# A nanobody against a bacterial response regulator domain

The starting design is a nanobody (VHH) of 113 residues, modelled across helices and neighbouring loops of a response regulatory domain-containing protein from an Acidobacteriota bacterium.

Target sequence: MPRVLIVDDQKFVRDALRDLLAAKEPYWELSEAANGHEAVDLVRRTTPEVVVLDIVMDGMGGVAAAYEIQAIAPETKIVFISTHYTVGEASIITHLVGTGAFVQKADTARLLIPTIKRLLEEAGQPA

Starting nanobody: EVQLVESGGGVVQPGGSLRLSCVASRIIFDSSFFAWYRQTPGNQRDWLATILYDFLKIYADSVKGRFTVSRDNAKNTVYLQMNSLRPEDTALYYCRDMDRNYWGQGTLVTVSS

This is the structural model for those sequences.
């Protein structure tokens, strides 16, 4: 049963993503963090299989959080989400951190679940 | 309050060097993730270099080996050291806080004899 951590500093975004994932994948175990620091702390304690991680956040941003997460839980998969970055910029970010898939926030209804499933399958996890 | 301010641009001969500075406000400097871009008239901004914290760095192929990004947290400043400058490096240079998606106003670099 996959554990998915949703990280975004905007509650309405977290609520929308939680509702999307819970409706379509009711057996996934969902948790939430409101900032990068909380996300790192939760990953240290619970080691989720996937973190859905906003890039633009107050405090610790998503890229710094992803870097810290990879150091403490290298098997945890990361899906970056953003409104602000192009596909080309996303590839710079994933190259810098050494990992991560990317989904535009506008495309999450269409692409987020397939992306998470692909990452879980690559890790040998049941979707 | 100004969030990012670039400086250090100017006119330089080919082969010369310049160091650009990007001074961040106290709010932005809790950010860890910054980048440098440049723009010529009529074109989109081109990415040049990125820094996470003060040590994890990546460069565009066009500037690799000539440009170095660095960060001084005590001064709330991100730098772009530009060496072996070429006429095609003439552009308006921007820094960007990638954690908050803020841009500076730009500083002009002109490379000509």
């Amino acid at each position: 049963m996959p554990r998915v951590l949703i990280v975004d500093d905007q509650k309405f975004v977290r609520d929308a993503l939680r509702d999307l994932l819970a409706a379509k994948e009711p057996y996934w175990e969902l948790s939430e963090a409101a900032n990068g620091h909380e996300a790192v702390d939760l990953v240290r304690r619970t080691t989720p299989e996937v973190v859905v991680l906003d890039i633009v956040m107050d405090g610790m941003g998503g890229v710094a959080a992803a870097y810290e997460i990879q150091a403490i839980a290298p098997e945890t998969k990361i899906v970056f989400i953003s409104t602000h970055y192009t596909v080309g910029e996303a590839s710079i970010i994933t190259h810098l951190v050494g990992t991560g898939a990317f989904v535009q926030k506008a495309d999450t209804a269409r692409l987020l679940i397939p992306t998470i499933k692909r990452l879980l399958e690559e890790a040998g996890q049941p979707a | 309050e100004v969030q990012l301010v670039e400086s250090g641009g100017g006119v330089v001969q080919p082969g010369g060097s310049l160091r650009l500075s990007c001074v961040a406000s106290r709010i932005i400097f809790d950010s860890s993730f910054f980048a440098w871009y440049r723009q010529t008239p009529g074109n989109q901004r081109d990415w040049l270099a990125t820094i996470l914290y003060d040590f994890l760095k990546i460069y565009a192929d066009s500037v690799k080996g000539r440009f170095t990004v660095s960060r001084d947290n005590a001064k709330n400043t991100v730098y772009l050291q530009m060496n072996s400058l070429r006429p095609e490096d003439t552009a308006l240079y921007y820094c960007r806080d990638m954690d908050r998606n803020y841009w500076g106003q730009g500083t002009l670099v002109t490379v000509s004899s």

Every structure and outcome here is computed, and none comes from a binding experiment. Residues are numbered sequentially along each chain, not by an antibody scheme.

Binder F33 in CDR1 and L52, Y53, F55, L56 and I58 in CDR2 cover a mostly hydrophobic helical patch: target V63, A64, Y67, I93, H95 and L96. In the framework, W47 rests on target I92 and Y37 hydrogen-bonds to target E89. CDR3 reaches the target's loops at M57, D58, H84 and Y85. Each design is made from the best design so far and compared with it, and its mutations carry forward only if it does better.

## The helical patch and the loops beside it

What happens with F33→Y and L56→F?

Prediction: The pair is expected to hurt badly. In the starting design, binder F33 sits among target V63, I93 and L96, and binder L56 lies against target Y67 and L96. The mutant cannot be placed reliably. A hydroxyl in oily surroundings or a bulky ring at position 56 could be responsible.

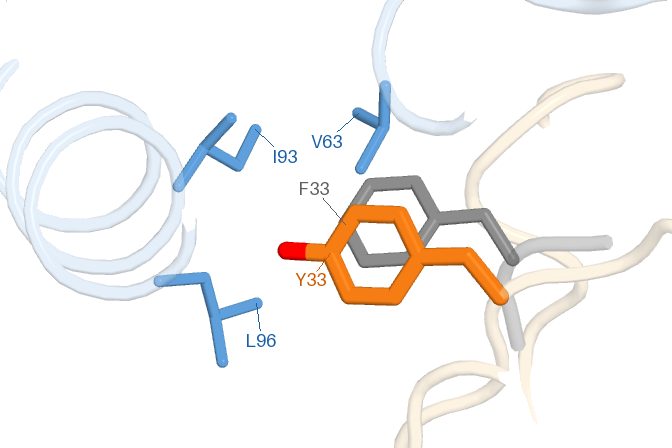
Binder F33→Y beside target V63, I93 and L96, with the old side chain gray, the new one orange and target residues blue. Throughout, dashed lines are the polar contacts of just the one model drawn; the text counts only contacts that most of the models share.

How does the complex respond to F55→E, L56→P, R96→Y and R100→E?

Prediction: It is predicted to be strongly destabilized, and its arrangement becomes uncertain. The mutations remove the arginines that form salt bridges with target E89 and D58, and binder E100 may repel D58. They also replace the hydrophobic F55 and L56, both against target Y67, with a charge and a backbone-constraining proline. Any of these could contribute.

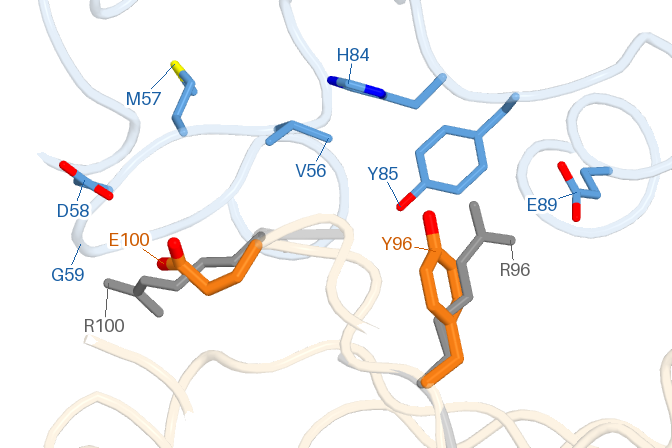
Binder R96→Y and R100→E, laid onto the earlier design's pose, near target D58, Y85 and E89.

What do L56→F and D97→L do together?

Prediction: They are expected to hurt greatly, leaving no dependable binding geometry. Binder D97 has no steady target contact, so any effect there may come through the shape of CDR3. Phenylalanine at 56 may fit poorly where leucine meets target Y67 and L96.

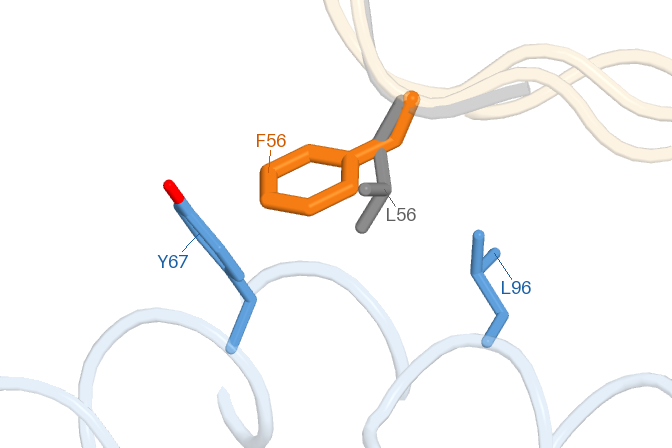
Binder L56→F with target Y67 and L96.

Do F55→M and I58→V help or hurt?

Prediction: They are expected to hurt. Binder M55 does not keep the contact that the phenylalanine ring makes with target Y67, while V58 still reaches target H95 and L96. The lost ring contact is the more visible explanation, though the smaller valine may also matter.

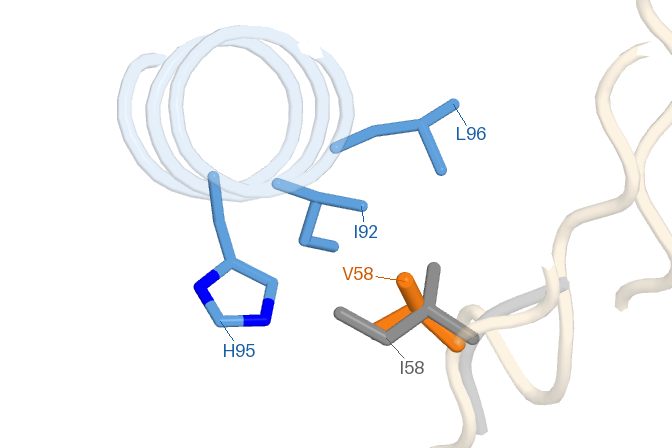
Binder I58→V with target I92, H95 and L96.

What follows from L52→V and R100→Y?

Prediction: A large destabilization is predicted. Binder L52 is central to the patch, touching target V63, A64, Y67 and L96, and R100 pairs with target D58. The mutant's position is uncertain, but valine may be too short to fill the space, and tyrosine cannot form the salt bridge.

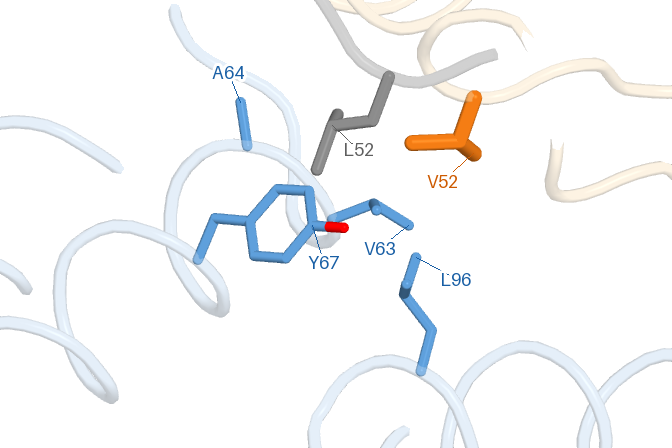
Binder L52→V among target V63, A64, Y67 and L96.

How does a design with Y53→F and M98→F fare?

Prediction: These mutations are predicted to destabilize the complex. Binder F53 stays against target A64 and Y67 but lacks the hydroxyl that bonds to target E68. Binder F98 lies against target E89, giving up methionine's packing and backbone hydrogen bond with target Y85. Either loss could account for the result.

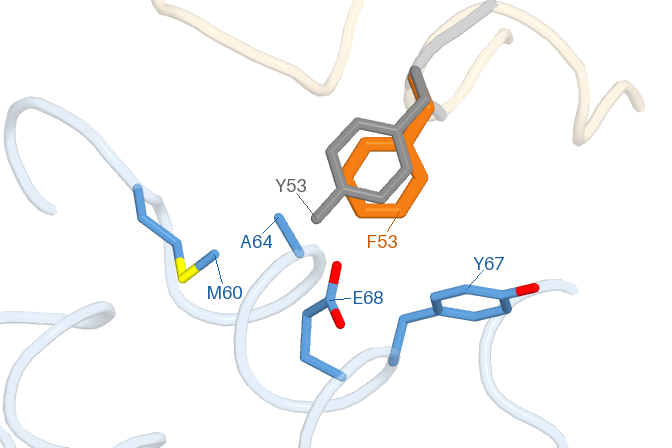
Binder Y53→F near target M60, A64, Y67 and E68.

## CDR3 and the surface around target H84 and Y85

What is the effect of M98→R with R100→N?

Prediction: The pair is expected to hurt severely, and no clear docking emerges. Binder M98 normally lies against target Y85, where a charged arginine may be harder to accommodate. Neutral asparagine at 100 also forfeits the salt bridge to target D58.

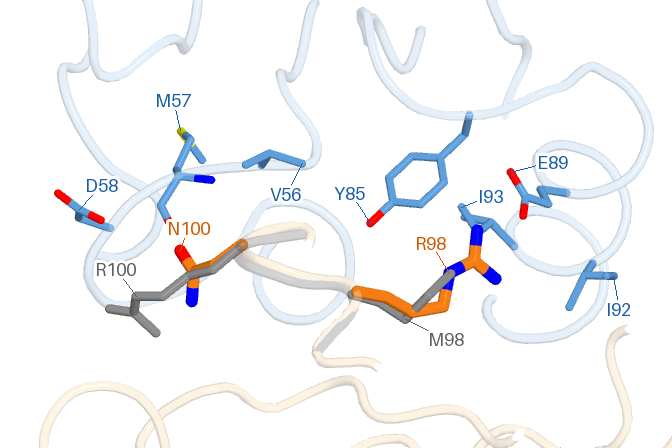
Binder M98→R and R100→N, laid onto the earlier design's pose, near target M57, D58, Y85 and E89.

What about L56→F with N101→Q?

Prediction: This design is predicted to destabilize the complex greatly. Binder N101 touches and hydrogen-bonds to target H84, and the longer glutamine might misalign that bond, though the model is too uncertain to tell. L56→F has now fared badly with three different partners, which suggests that the ring fits poorly against target Y67 and L96.

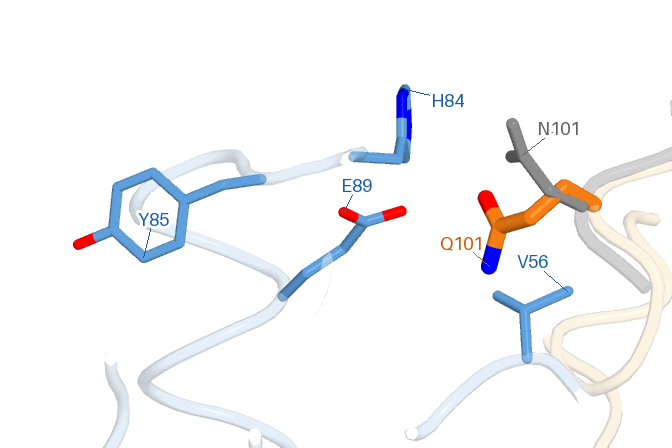
Binder N101→Q with target V56, H84, Y85 and E89.

What happens with T50→V and N101→D?

Prediction: The pair is expected to help. Binder T50 only grazes target I92 and L96, whereas valine, with a methyl in place of the hydroxyl, settles against both. Binder D101 keeps the packing and hydrogen bond with target H84 and also reaches target V56. Either mutation may supply the gain, and both carry forward in the new best design so far.

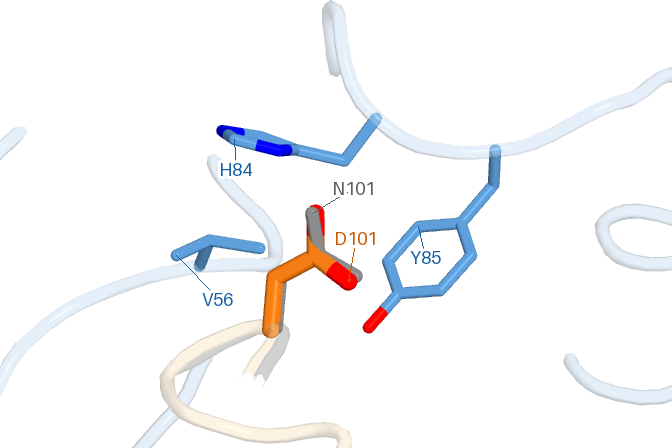
Binder N101→D with target V56, H84 and Y85.

Do F33→L and R96→L help or hurt?

Prediction: They are predicted to stabilize the complex, and both are kept. Binder L33 holds target V63 but loses target I93 and L96. The binder's new L96 only brushes target Y85, and target E89 loses both its salt bridge and its hydrogen bond from binder Y37. In return, binder M98 reaches target I93 and binder D101 reaches target Y85. With so much lost, the contacts do not readily explain the improvement.

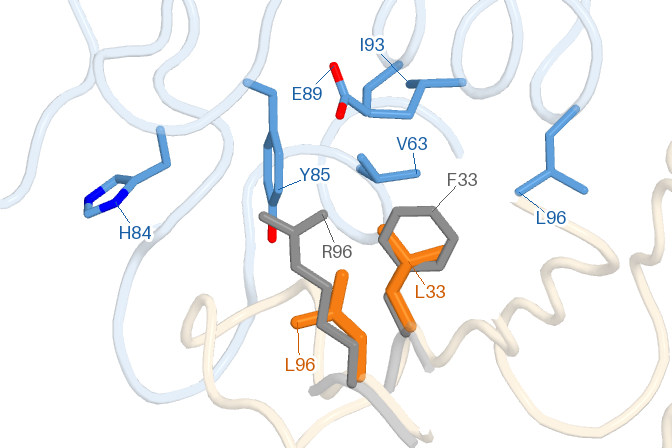
Binder F33→L and R96→L with target V63, Y85, E89, I93 and L96.

## CDR2 along the target's helices

How do L52→F, F55→L, I58→F and D101→Y change things?

Prediction: Together they are expected to hurt badly. The new rings keep their predecessors' contacts, with binder F52 adding target L96 and Y101 adding target V56. However, binder L55 has no steady hold on target Y67, and binder Y53 loses both Y67 and its hydrogen bond to target E68. Extra bulk in CDR2 may displace this edge of the loop.

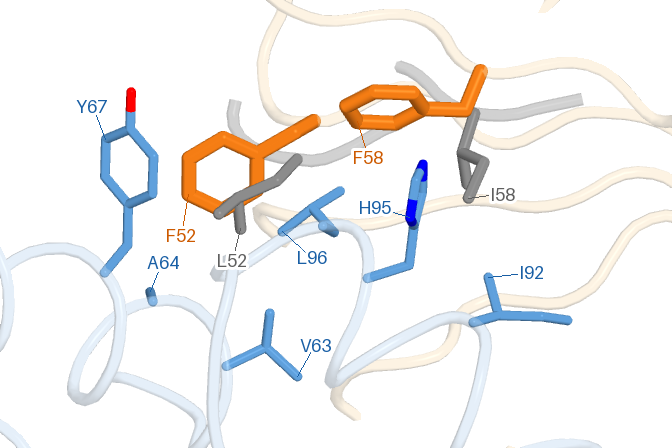
Binder L52→F and I58→F with target V63, A64, Y67, I92, H95 and L96.

What comes of V50→T, F55→H, I58→A and L96→R in the binder?

Prediction: The complex is predicted to be far less stable. Binder R96 and Y37 regain their bonds to target E89, but packing thins elsewhere. Binder T50 trades target I92 for L96, H55 scarcely meets target Y67, and A58 loses target H95. Binder L56 also leaves target L96, and D101 leaves target Y85. The restored polar bonds apparently cannot compensate.

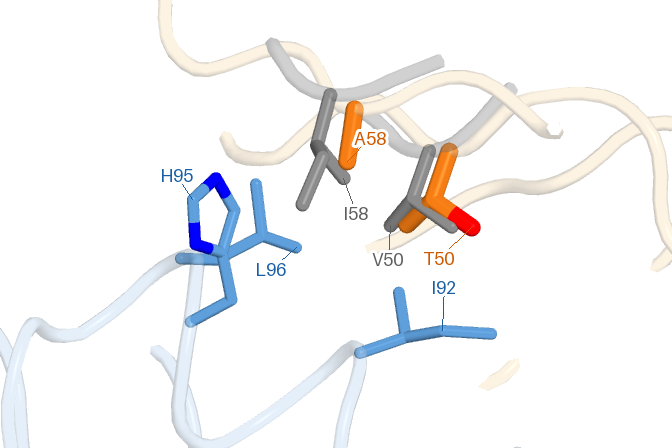
Binder I58→A and V50→T with target I92, H95 and L96.

How does a design with L52→F, Y53→T, F55→V and D101→N fare?

Prediction: The combination is expected to hurt greatly, and the nanobody has no reliable placement. Short threonine and valine replace the rings that meet target Y67, probably sacrificing the bond to target E68, while position 52 grows. Asparagine at 101 suits target H84 in the starting design, so the CDR2 mutations seem the likelier cause.

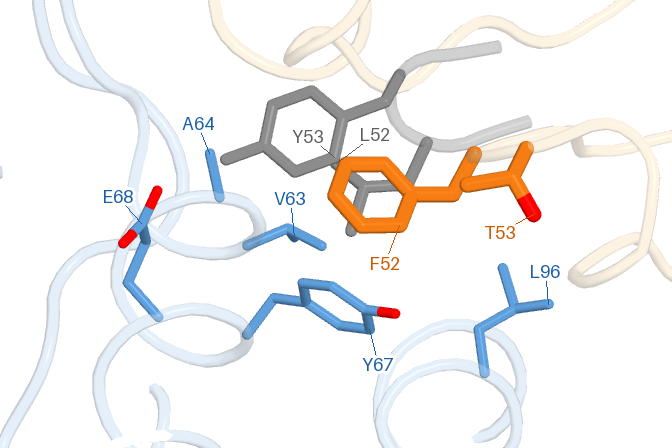
Binder L52→F and Y53→T with target V63, A64, Y67, E68 and L96.

## CDR1 and its neighbouring loops

What do D30→S and D101→S do?

Prediction: They are predicted to destabilize the complex sharply. Binder D30 only skims target G59, while D101 lies against target H84 and Y85. Serine may be too small to cover those rings, but without a trustworthy model of the mutant, an effect at position 30 remains possible too.

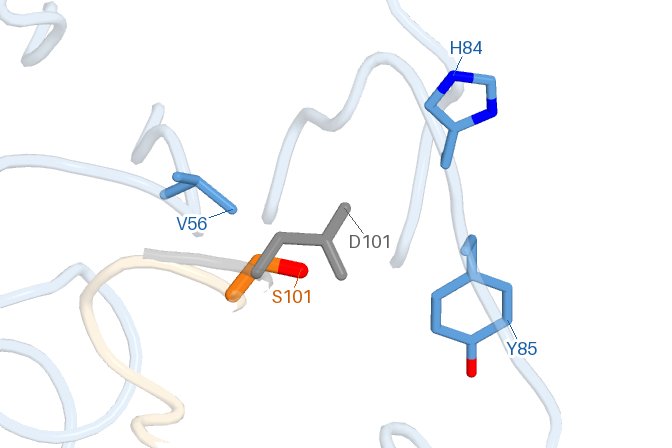
Binder D101→S with target V56, H84 and Y85.

What is the effect of L33→I with L56→R?

Prediction: The pair is expected to hurt severely, leaving the binding geometry unresolved. Arginine brings a long, charged side chain to the spot where binder L56 meets target Y67 and L96. Isoleucine branches closer to the backbone than leucine and may also alter the fit against target V63.

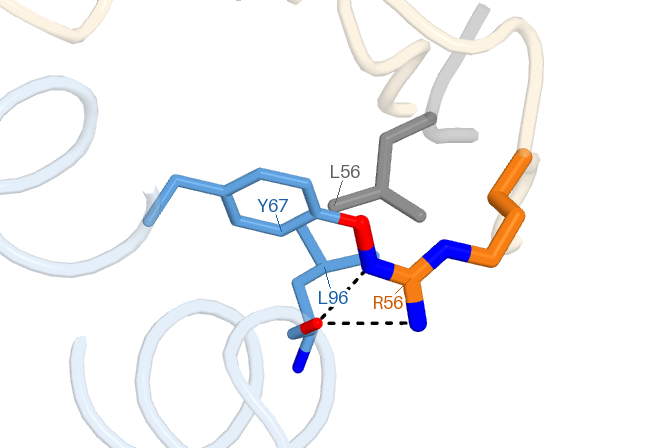
Binder L56→R with target Y67 and L96.

What about L56→D with D99→I?

Prediction: Strong destabilization is predicted, with no settled position for the nanobody. Burying aspartate against target Y67 and L96 would probably be costly. Binder D99 bonds to target M57 backbone to backbone, which isoleucine could in principle preserve, although it might reshape the loop.

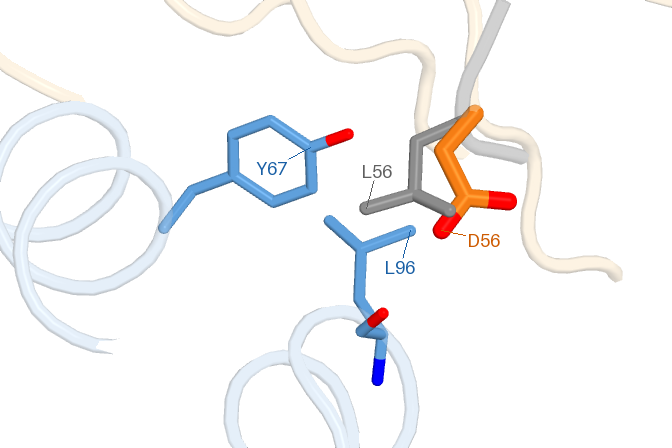
Binder L56→D, laid onto the earlier design's pose, with target Y67 and L96.

How does the complex respond to D30→N and L33→F?

Prediction: It is predicted to be much less stable. Binder N30 skims target G59 just as aspartate does. Binder F33 regains target I93 and L96, while M98 loses target I93. These modest shifts do not explain so large a setback.

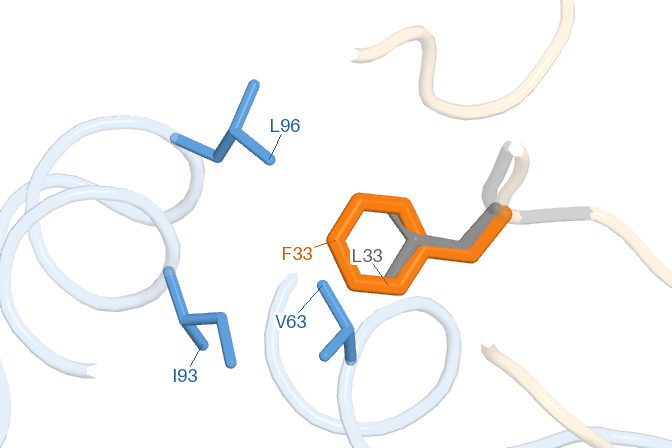
Binder L33→F with target V63, I93 and L96.

What happens with F29→L, L33→F, I58→M and D101→F?

Prediction: The set is expected to help, and all four mutations are kept. Binder F101 adds target V56 to H84 and Y85, and the flexible M58 adds target I92 to H95 and L96. Binder F33 again gains target I93 and L96 as M98 leaves I93, and position 29 has no steady contact before or after. Binder V50 also picks up target L96, and D99 meets target G61. Broader hydrophobic coverage plausibly explains the gain, but no single mutation can be credited, especially as L33→F also appears in the preceding design.

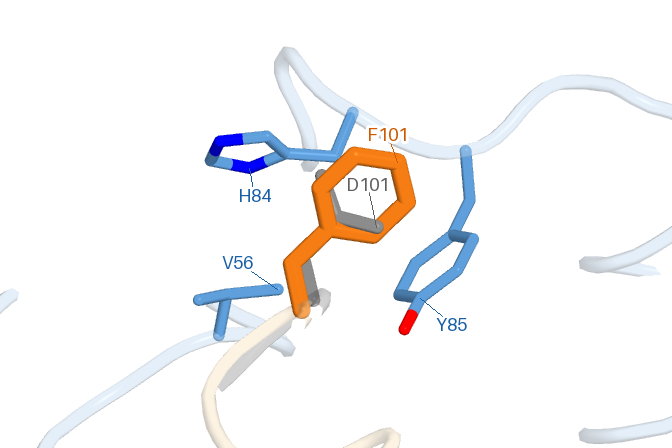
Binder D101→F with target V56, H84 and Y85.

## The whole interface

This last design is the best overall, with a confidently modelled interface and a complex predicted to be far more stable than at the start. It carries F29→L, T50→V, I58→M, R96→L and N101→F, with position 33 back at phenylalanine.

Final nanobody: EVQLVESGGGVVQPGGSLRLSCVASRIILDSSFFAWYRQTPGNQRDWLAVILYDFLKMYADSVKGRFTVSRDNAKNTVYLQMNSLRPEDTALYYCLDMDRFYWGQGTLVTVSS

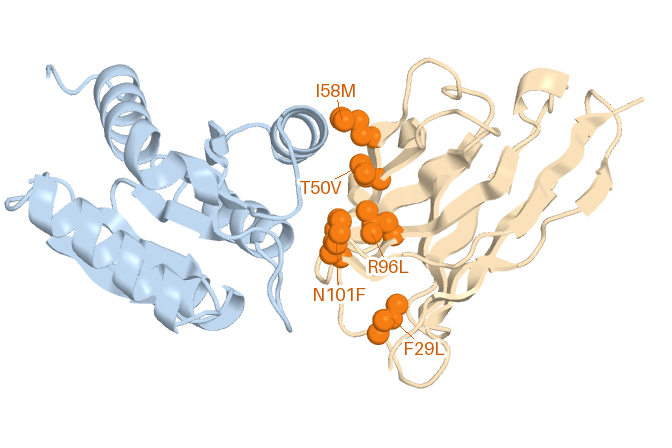
The final complex, with the target pale blue, the binder pale orange and side chains that differ from the start as orange spheres.

What does this target want from a binder?

On the helical patch, the predictions favor close-fitting hydrophobic side chains. Binder V50, L52, L56 and M58 provide aliphatic packing, alongside the rings of F33 and W47, and leucine can also serve at 33. Around target Y67, they favor aromatic Y53 and F55, with the Y53 hydroxyl bonding to target E68.

At the target's loops, they favor binder M98 against Y85, a backbone bond from binder D99 to M57, and a positive R100 opposite target D58. Binder position 101 accepts asparagine, aspartate or phenylalanine, and in the best design its ring covers target V56, H84 and Y85. The salt bridge to target E89 appears dispensable.

The predictions disfavor designs that replace binder L56 with an aromatic, a charged residue or proline, resize L52, or give up Y53, F55, M98 or R100. Because every design changes several residues at once, these preferences are inferred from combinations and may depend on the surrounding sequence.